# Nanobody binder to a MoaD/ThiS family protein: mutations and their predicted effects

The target is a MoaD/ThiS family protein from Alphaproteobacteria.

Target sequence: MRLVFLGKFGELAPESLHSPALPDGVRTLADLKGWIARQSPPLGRAMALTTTRVAVNQALVRDLSHPVAAGDEIAFLPPMSGG

Starting nanobody (VHH) sequence: QVQLVESGGGLVQAGGSLRLSCAASGRTLSDYTVGWFRQAQGKEREFVATIIWSSGSTYYTNSVKGRFTISRDDATNTVYLQMNSLKPEDTAIYYCAAYFGSLRFLYYLDNIYAYWGQGTQVTVSS

Here is the predicted structure of the unmutated complex.
Amino acid sequence: MRLVFLGKFGELAPESLHSPALPDGVRTLADLKGWIARQSPPLGRAMALTTTRVAVNQALVRDLSHPVAAGDEIAFLPPMSGG
Amino acid sequence: QVQLVESGGGLVQAGGSLRLSCAASGRTLSDYTVGWFRQAQGKEREFVATIIWSSGSTYYTNSVKGRFTISRDDATNTVYLQMNSLKPEDTAIYYCAAYFGSLRFLYYLDNIYAYWGQGTQVTVSS
């Protein structure tokens, strides 16, 4: 899978997170965010502080129950309002 | 980490042309999107143009469309902004910016760009 960390998230993301294999037991965006936080606690904390917008394959999604697949590109966007 | 260095700014008369360069180091830009933003004195920073490196797809703000061209050179890891038919309202500090990824939307938002150059001044006199 391909993980894209935009803006301030990109500064915190280790390069090892750009192209991970789909982790065992990760089925949704919520599971994936939990896994990311275990790989990089500073990134996990930054993404938890505000509503992080997520895009799956170039489309914004509204909730973290959205499924993930090994071939997906998933982008984590910093807050766009209040900035 | 990506470092960006702009060059090519200067003073030019209205109707003239300038070519800005943005040289990148630290990473090749093949998986990046690179854009130009500008900030005139007393105004907010605004989007000018962007290029998705992998596809070559380009996007422009309306006020520069047809006058400015963004391009890339893989061999030198450099992005260019060719500015033709310059107007006094094009006067600003021009910033090169980049992010890892290839979004075809939100490319105009400065907060998605992780890496920024120092800026280069462009002044267009009448």
């Amino acid at each position: 899978m391909r993980l894209v960390f935009l803006g301030k998230f990109g500064e915190l993301a280790p390069e090892s997170l750009h192209s991970p294999a789909l982790p065992d037991g990760v089925r949704t965006l919520a599971d994936l965010k939990g896994w990311i936080a275990r790989q990089s606690p500073p990134l996990g904390r930054a993404m938890a502080l505000t509503t992080t917008r997520v895009a799956v394959n170039q489309a914004l999604v509204r909730d973290l129950s959205h499924p993930v697949a090994a071939g997906d590109e998933i982008a984590f966007l910093p807050p766009m309002s209040g900035g | 980490q990506v470092q960006l260095v702009e060059s090519g700014g200067g003073l030019v008369q209205a109707g003239g042309s300038l070519r800005l360069s943005c040289a990148a180091s630290g990473r090749t830009l093949s998986d990046y999107t690179v854009g130009w933003f500008r900030q005139a004195q007393g105004k907010e920073r605004e989007f000018v143009a962007t290029i998705i490196w992998s596809s070559g797809s380009t996007y422009y703000t309306n006020s520069v469309k047809g006058r400015f061209t963004i391009s890339r050179d893989d061999a030198t890891n450099t992005v260019y902004l060719q500015m033709n038919s310059l107007k006094p309202e094009d006067t600003a500090i021009y910033y090169c910016a980049a992010y890892f990824g290839s979004l075809r939307f939100l490319y105009y938002l400065d907060n998605i760009y992780a890496y920024w150059g120092q800026g280069t001044q462009v002044t267009v006199s009448s």

Every structure and every outcome on this page was computed by a model; nothing here was measured in an experiment.

Trial 1. The mutation was G101E, in CDR3 of the starting nanobody, which was the working design at this point. The interaction made by the G101E variant was predicted to lose a great deal of strength against the working design, so G101 stayed. Glycine has no side chain, and G101 made only slight contact with the target's R2 and V4. The model could not place E101 reliably, so its contacts cannot be read. A negative charge might have suited R2, so charge does not explain the result; the likelier problem is the added bulk at a tight spot.

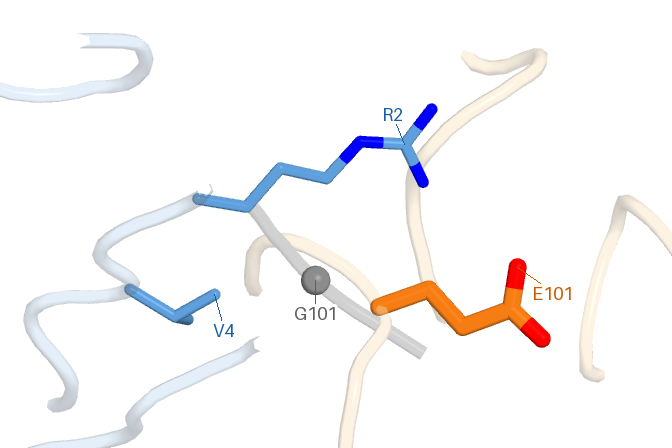
Close-up of G101E, with the old side chain in gray, the new one in orange and the target's R2 and V4 in blue. Each close-up shows one of several predicted models, with close polar atoms joined by dashes; only those that persist from model to model count as bonds in the text.

Trial 2. The mutations were F100Y + N111Y, both in CDR3. Relative to the working design, the pair was predicted to bind better, and both were carried forward. F100 had lain against R2 and H18 of the target; Y100 kept those contacts and added V4. N111 had used its side chain to hydrogen-bond to the backbone of P79, whereas Y111 spread over P78, P79 and M80. The binder's L109 lost its contact with M80. A likely reason for the gain is the larger aromatic surface at 111 against a greasy loop, but the two mutations were not tested apart.

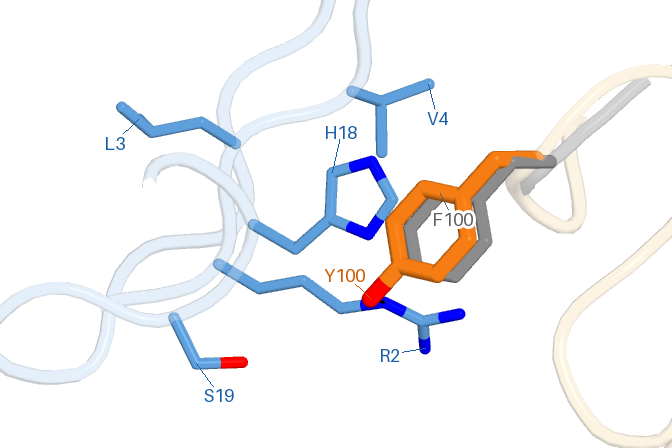
Close-up of F100Y, with the target's R2, V4 and H18 among the residues drawn.

Trial 3. The mutations were R27E in CDR1 + Y100F in CDR3. Note: the pair was expected to weaken the complex with the target, and neither was kept. R27 had formed a salt bridge with E15 on a target helix; E27 put a second negative charge close to it. Y100 had touched R2, V4 and H18, while F100 held on to H18 alone. Repulsion between E27 and E15 probably contributed, though the share of each mutation is unknown.

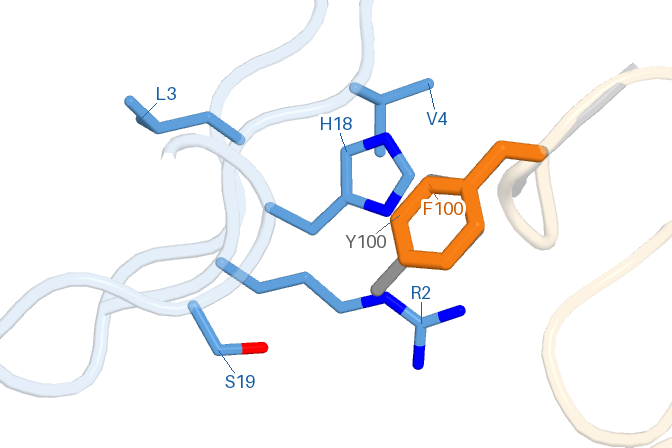
Close-up of Y100F, with the target's R2, V4 and H18 among the residues drawn.

Trial 4. The mutation was D31Y, in CDR1. Against the target, D31Y was predicted to make for a binder about as good as the working design, which stayed as it was. In the working design, the backbone of D31 hydrogen-bonded to the target's R2. Y31 gave up that bond and laid its ring against R2 instead. One contact with R2 probably made up for the other.

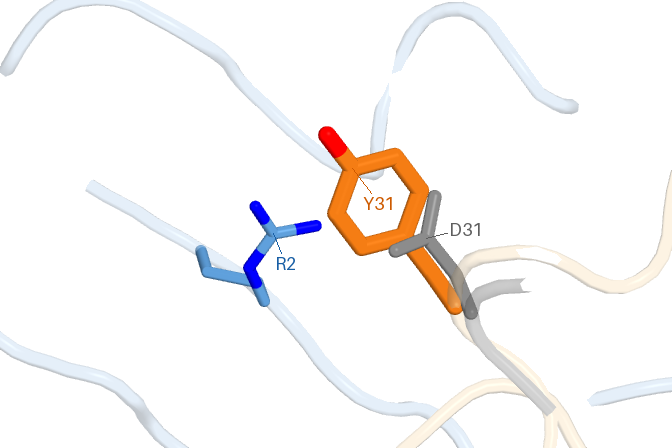
Close-up of D31Y, with the target's R2 drawn.

Trial 5. The mutations were F105R + Y111N, both in CDR3, the second restoring the starting residue. Probably, the pair left the binder binding the target far less tightly, and the working design was unchanged. F105 had been in contact with Q58 and L60 of the target, and Y111 with P78, P79 and M80. Neither new residue was placed reliably, so the model shows no replacement contacts. Both changes swapped an aromatic ring for a more polar side chain, which probably suits these partly greasy surfaces poorly.

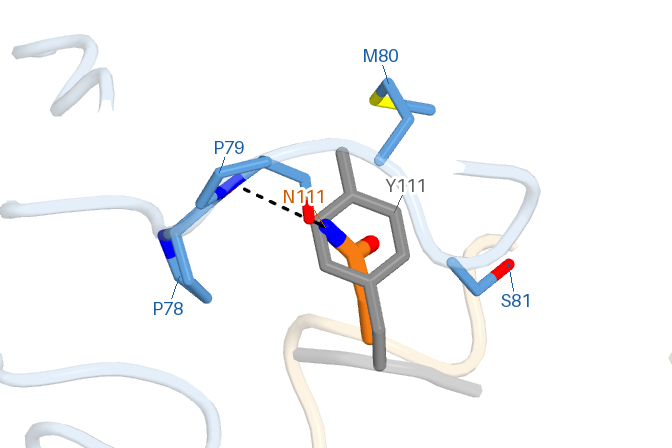
Close-up of Y111N, with the target's P78, P79 and M80 among the residues drawn.

Trial 6. The mutations were D31W in CDR1 + S102Y in CDR3. The interaction made by this double variant was predicted to lose strength against the working design, and both were dropped. W31 exchanged the backbone hydrogen bond of D31 for contact between its ring and R2. Y102 kept the backbone hydrogen bond that S102 had made to Q58 and also rested against Q58. On paper little was lost, so the contacts do not explain the drop; two bulky side chains may simply have fitted badly.

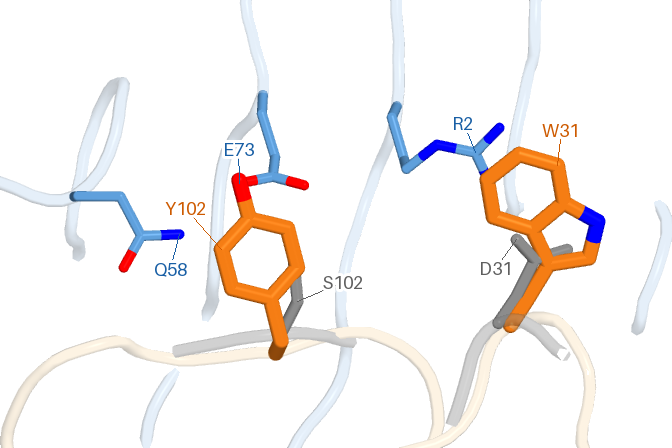
Close-up of S102Y and D31W, with the target's R2, Q58 and E73 drawn.

Trial 7. The mutation was R104T, in CDR3. Relative to the working design, R104T was predicted to bind about the same, and R104 was retained. The arginine had both a backbone hydrogen bond to Q58 and side-chain contact with it. T104 kept the first and lost the second. The backbone bond does not depend on the side chain's charge or length, which probably explains why the shorter residue was tolerated.

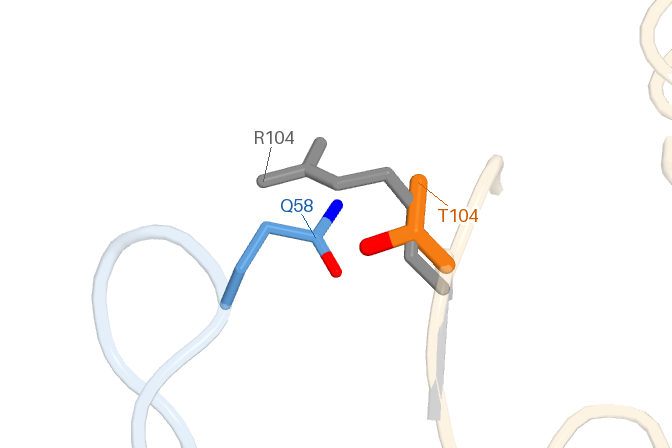
Close-up of R104T, with the target's Q58 drawn.

Trial 8. The mutation was F105S, in CDR3. Note: F105S was expected to weaken the complex with the target, so F105 remained. The phenylalanine had covered Q58 and L60 on a target loop; S105 made no lasting contact with the target. Here position 105 was changed alone, so the loss can be assigned to it. Serine is probably too small and too polar to replace a ring beside L60.

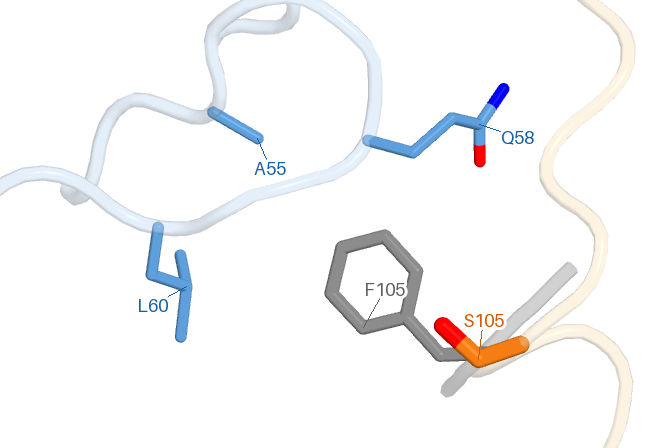
Close-up of F105S, with the target's A55, Q58 and L60 drawn.

Trial 9. The mutations were Y100L + Y115D, both in CDR3. Against the target, the pair was predicted to make for a worse binder, and the working design was kept. L100 still touched H18 but lost the contacts Y100 had made with R2 and V4. The side chain of Y115 had hydrogen-bonded to the backbone of G10, and D115 held nothing on the target. The smaller side chains probably reached less of the surface, but the effects of the two cannot be separated.

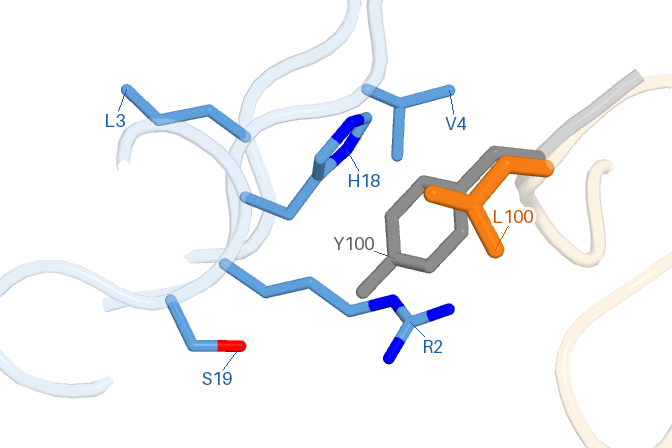
Close-up of Y100L, with the target's R2, V4 and H18 among the residues drawn.

Trial 10. The mutations were D31Y in CDR1 + L103M in CDR3. Probably, the pair left the binder binding the target more tightly, and both joined the working design. Y31 again traded a backbone hydrogen bond to R2 for contact through its ring. L103 had sat against L6 on a target strand; M103 kept L6 and added A75. D31Y alone had made about no difference in trial 4, so the longer, still greasy methionine may account for much of the gain, though L103M was not tested by itself.

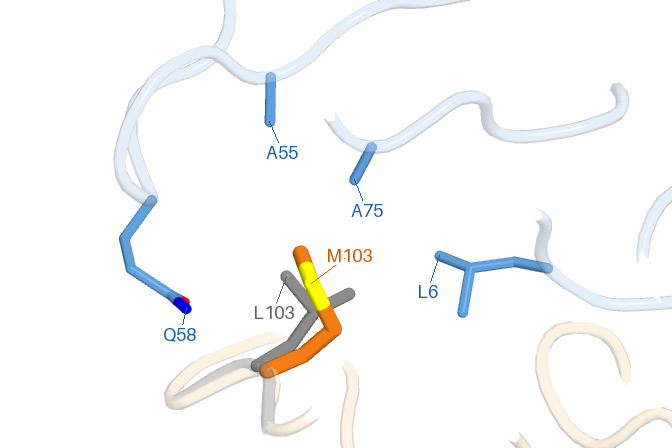
Close-up of L103M, with the target's L6, A55, Q58 and A75 drawn.

Trial 11. The mutation was S102Q, in CDR3. The interaction made by the S102Q variant was predicted to gain strength over the working design, and Q102 was carried forward. S102 had contributed a backbone hydrogen bond to the target's Q58, and Q102 contributed the same one. No new contact appeared for the longer polar side chain, so the contacts leave this gain unexplained.

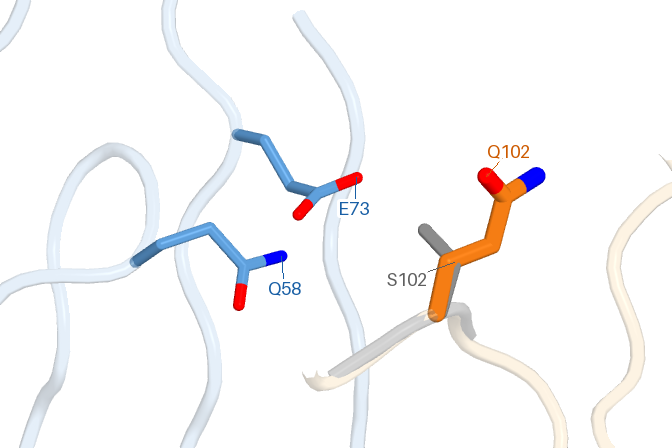
Close-up of S102Q, with the target's Q58 and E73 drawn.

Trial 12. The mutation was Y32F, in CDR1. Relative to the working design, Y32F was predicted to bind worse, and Y32 was kept. Y32 had only grazed H18 of the target, and F32 did not hold even that. Nearby, the binder's R27 gained a hydrogen bond to H18, while Y100 lost its contact with V4. The mutation removes only a hydroxyl, so the loss of that polar group is probably what disturbed this corner.

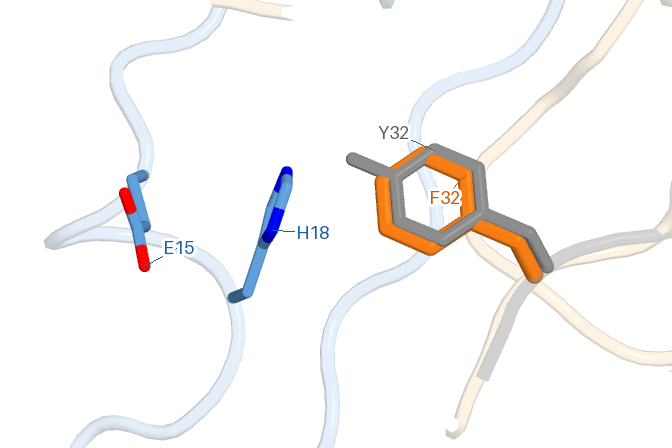
Close-up of Y32F, with the target's E15 and H18 drawn.

Trial 13. The mutations were G101I + Y111L, both in CDR3. Note: the pair was expected to weaken the complex with the target severely, and neither was adopted. G101 had made slight contact with V4, and Y111 had covered P78, P79 and M80. The model placed neither I101 nor L111 with any certainty. Leucine is greasy too, so greasiness alone may not be enough at 111; equally, the bulk of I101 may have done the damage.

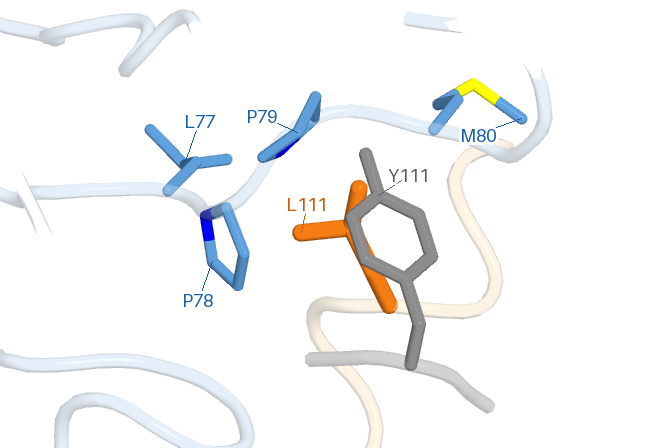
Close-up of Y111L, with the target's L77, P78, P79 and M80 drawn.

Trial 14. The mutations were Y100N + Y113K, both in CDR3. Against the target, the pair was predicted to make for a much worse binder, and the working design stood. Y100 now hydrogen-bonded to R2 and lay against V4 and H18, while Y113 had only a marginal contact with G7. Neither replacement could be positioned dependably. Asparagine lacks the ring that covered V4 and H18, a probable part of the loss, but K113 may also have contributed.

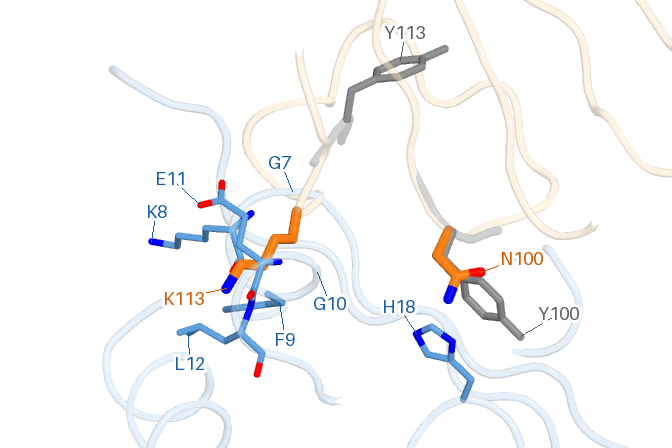
Close-up of Y100N and Y113K, laid onto the earlier design's pose, with the target's G7, G10 and H18 among the residues drawn.

Trial 15. The mutations were Y100F + I112P, both in CDR3. Probably, the pair left the binder binding the target far less tightly, and both were discarded. Y100 had its hydrogen bond to R2 and its contacts with V4 and H18. I112 touched L6 and shared a backbone-to-backbone hydrogen bond with G7. The modelled position of neither new residue could be trusted. Phenylalanine cannot make tyrosine's side-chain hydrogen bond, and proline is a poor backbone hydrogen-bonding partner; either could have mattered.

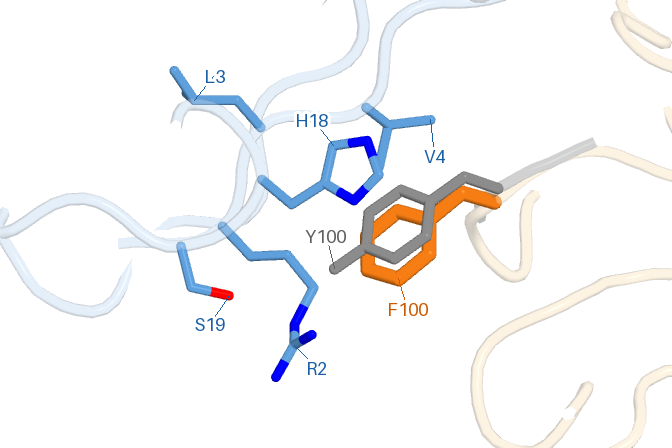
Close-up of Y100F, with the target's R2, V4 and H18 among the residues drawn.

Trial 16. The mutations were Y100H + L106F, both in CDR3. The interaction made by this double variant was predicted to lose a great deal of strength against the working design, which was left alone. H100 kept H18 but lost R2 and V4. F106 gained contact with L60 and L77, where L106 had only brushed L77. Elsewhere, Y31 lost a hydrogen bond to E73, and F105 came away from Q58 and L60. The larger F106 perhaps displaced F105 from L60, so its new contacts brought no net benefit.

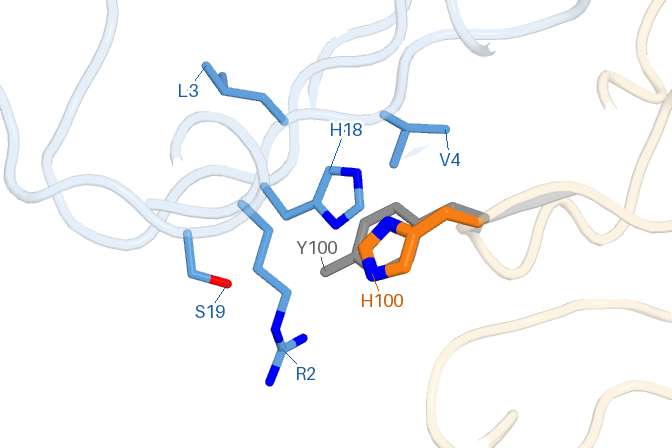
Close-up of Y100H, with the target's R2, V4 and H18 among the residues drawn.

Trial 17. The mutation was Y31S, in CDR1. Relative to the working design, Y31S was predicted to bind far worse, and Y31 was kept. Y31 had rested on R2 and hydrogen-bonded to E73; S31 retained only a faint contact with R2. Y100 also lost its hydrogen bond to R2 and its contact with V4. Serine is probably too small to fill the tyrosine's place beside R2.

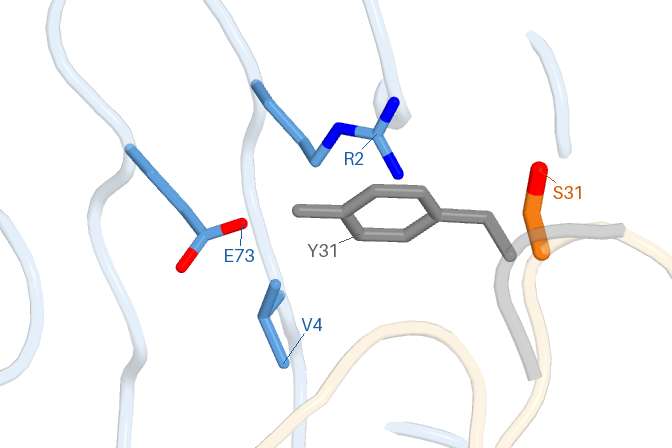
Close-up of Y31S, with the target's R2, V4 and E73 drawn.

The best design overall was the one reached in trial 11, carrying D31Y, F100Y, S102Q, L103M and N111Y. It was predicted to bind far better than the starting nanobody, with a confidently modelled interface.

Final sequence: QVQLVESGGGLVQAGGSLRLSCAASGRTLSYYTVGWFRQAQGKEREFVATIIWSSGSTYYTNSVKGRFTISRDDATNTVYLQMNSLKPEDTAIYYCAAYYGQMRFLYYLDYIYAYWGQGTQVTVSS

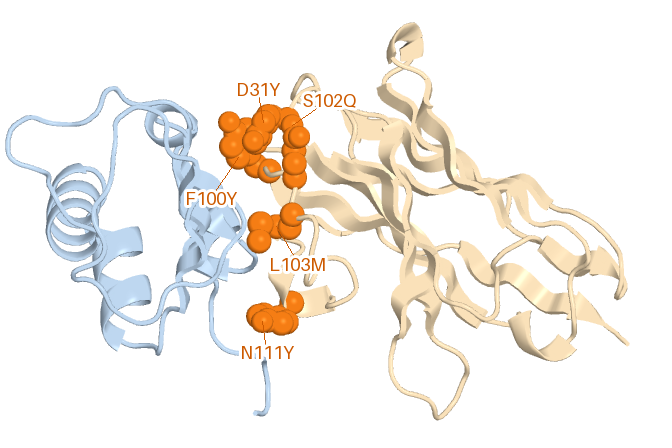
The whole final complex, with the target in pale blue, the binder in pale orange and the side chains that differ from the start as orange spheres.

What this target wants from a binder

The predictions favor a CDR3 that covers the target with aromatic and greasy side chains, supported by CDR1. At 105, a phenylalanine against Q58 and L60 is the best-supported choice, since serine alone was predicted to weaken the complex. At 111, tyrosine over P78, P79 and M80 is favored; asparagine and leucine both did badly in the predictions, but always alongside another mutation. Tyrosine also looks best at 100, beside R2, V4 and H18. Phenylalanine, leucine, asparagine and histidine all appeared there in designs predicted to be weaker, though never as the only change.

In CDR1, tyrosine at 31 suits R2 and E73 in the final design, where serine was predicted to be far worse. Aspartate did about as well as tyrosine in an earlier version, so the preference may depend on the surrounding residues. Tyrosine at 32 is worth keeping, and a positive charge at 27 fits E15, with the caution that R27E was tried only in a pair.

Methionine at 103, touching L6 and A75, and glutamine at 102 belong to the favored design, the first without a test of its own and the second without a clear explanation. Position 104 is more forgiving, as its backbone makes the hydrogen bond to Q58. What the predictions advise against is bulk at G101, small or polar replacements for the aromatic residues at 105 and 111, a negative charge facing E15 and, more tentatively, proline at 112.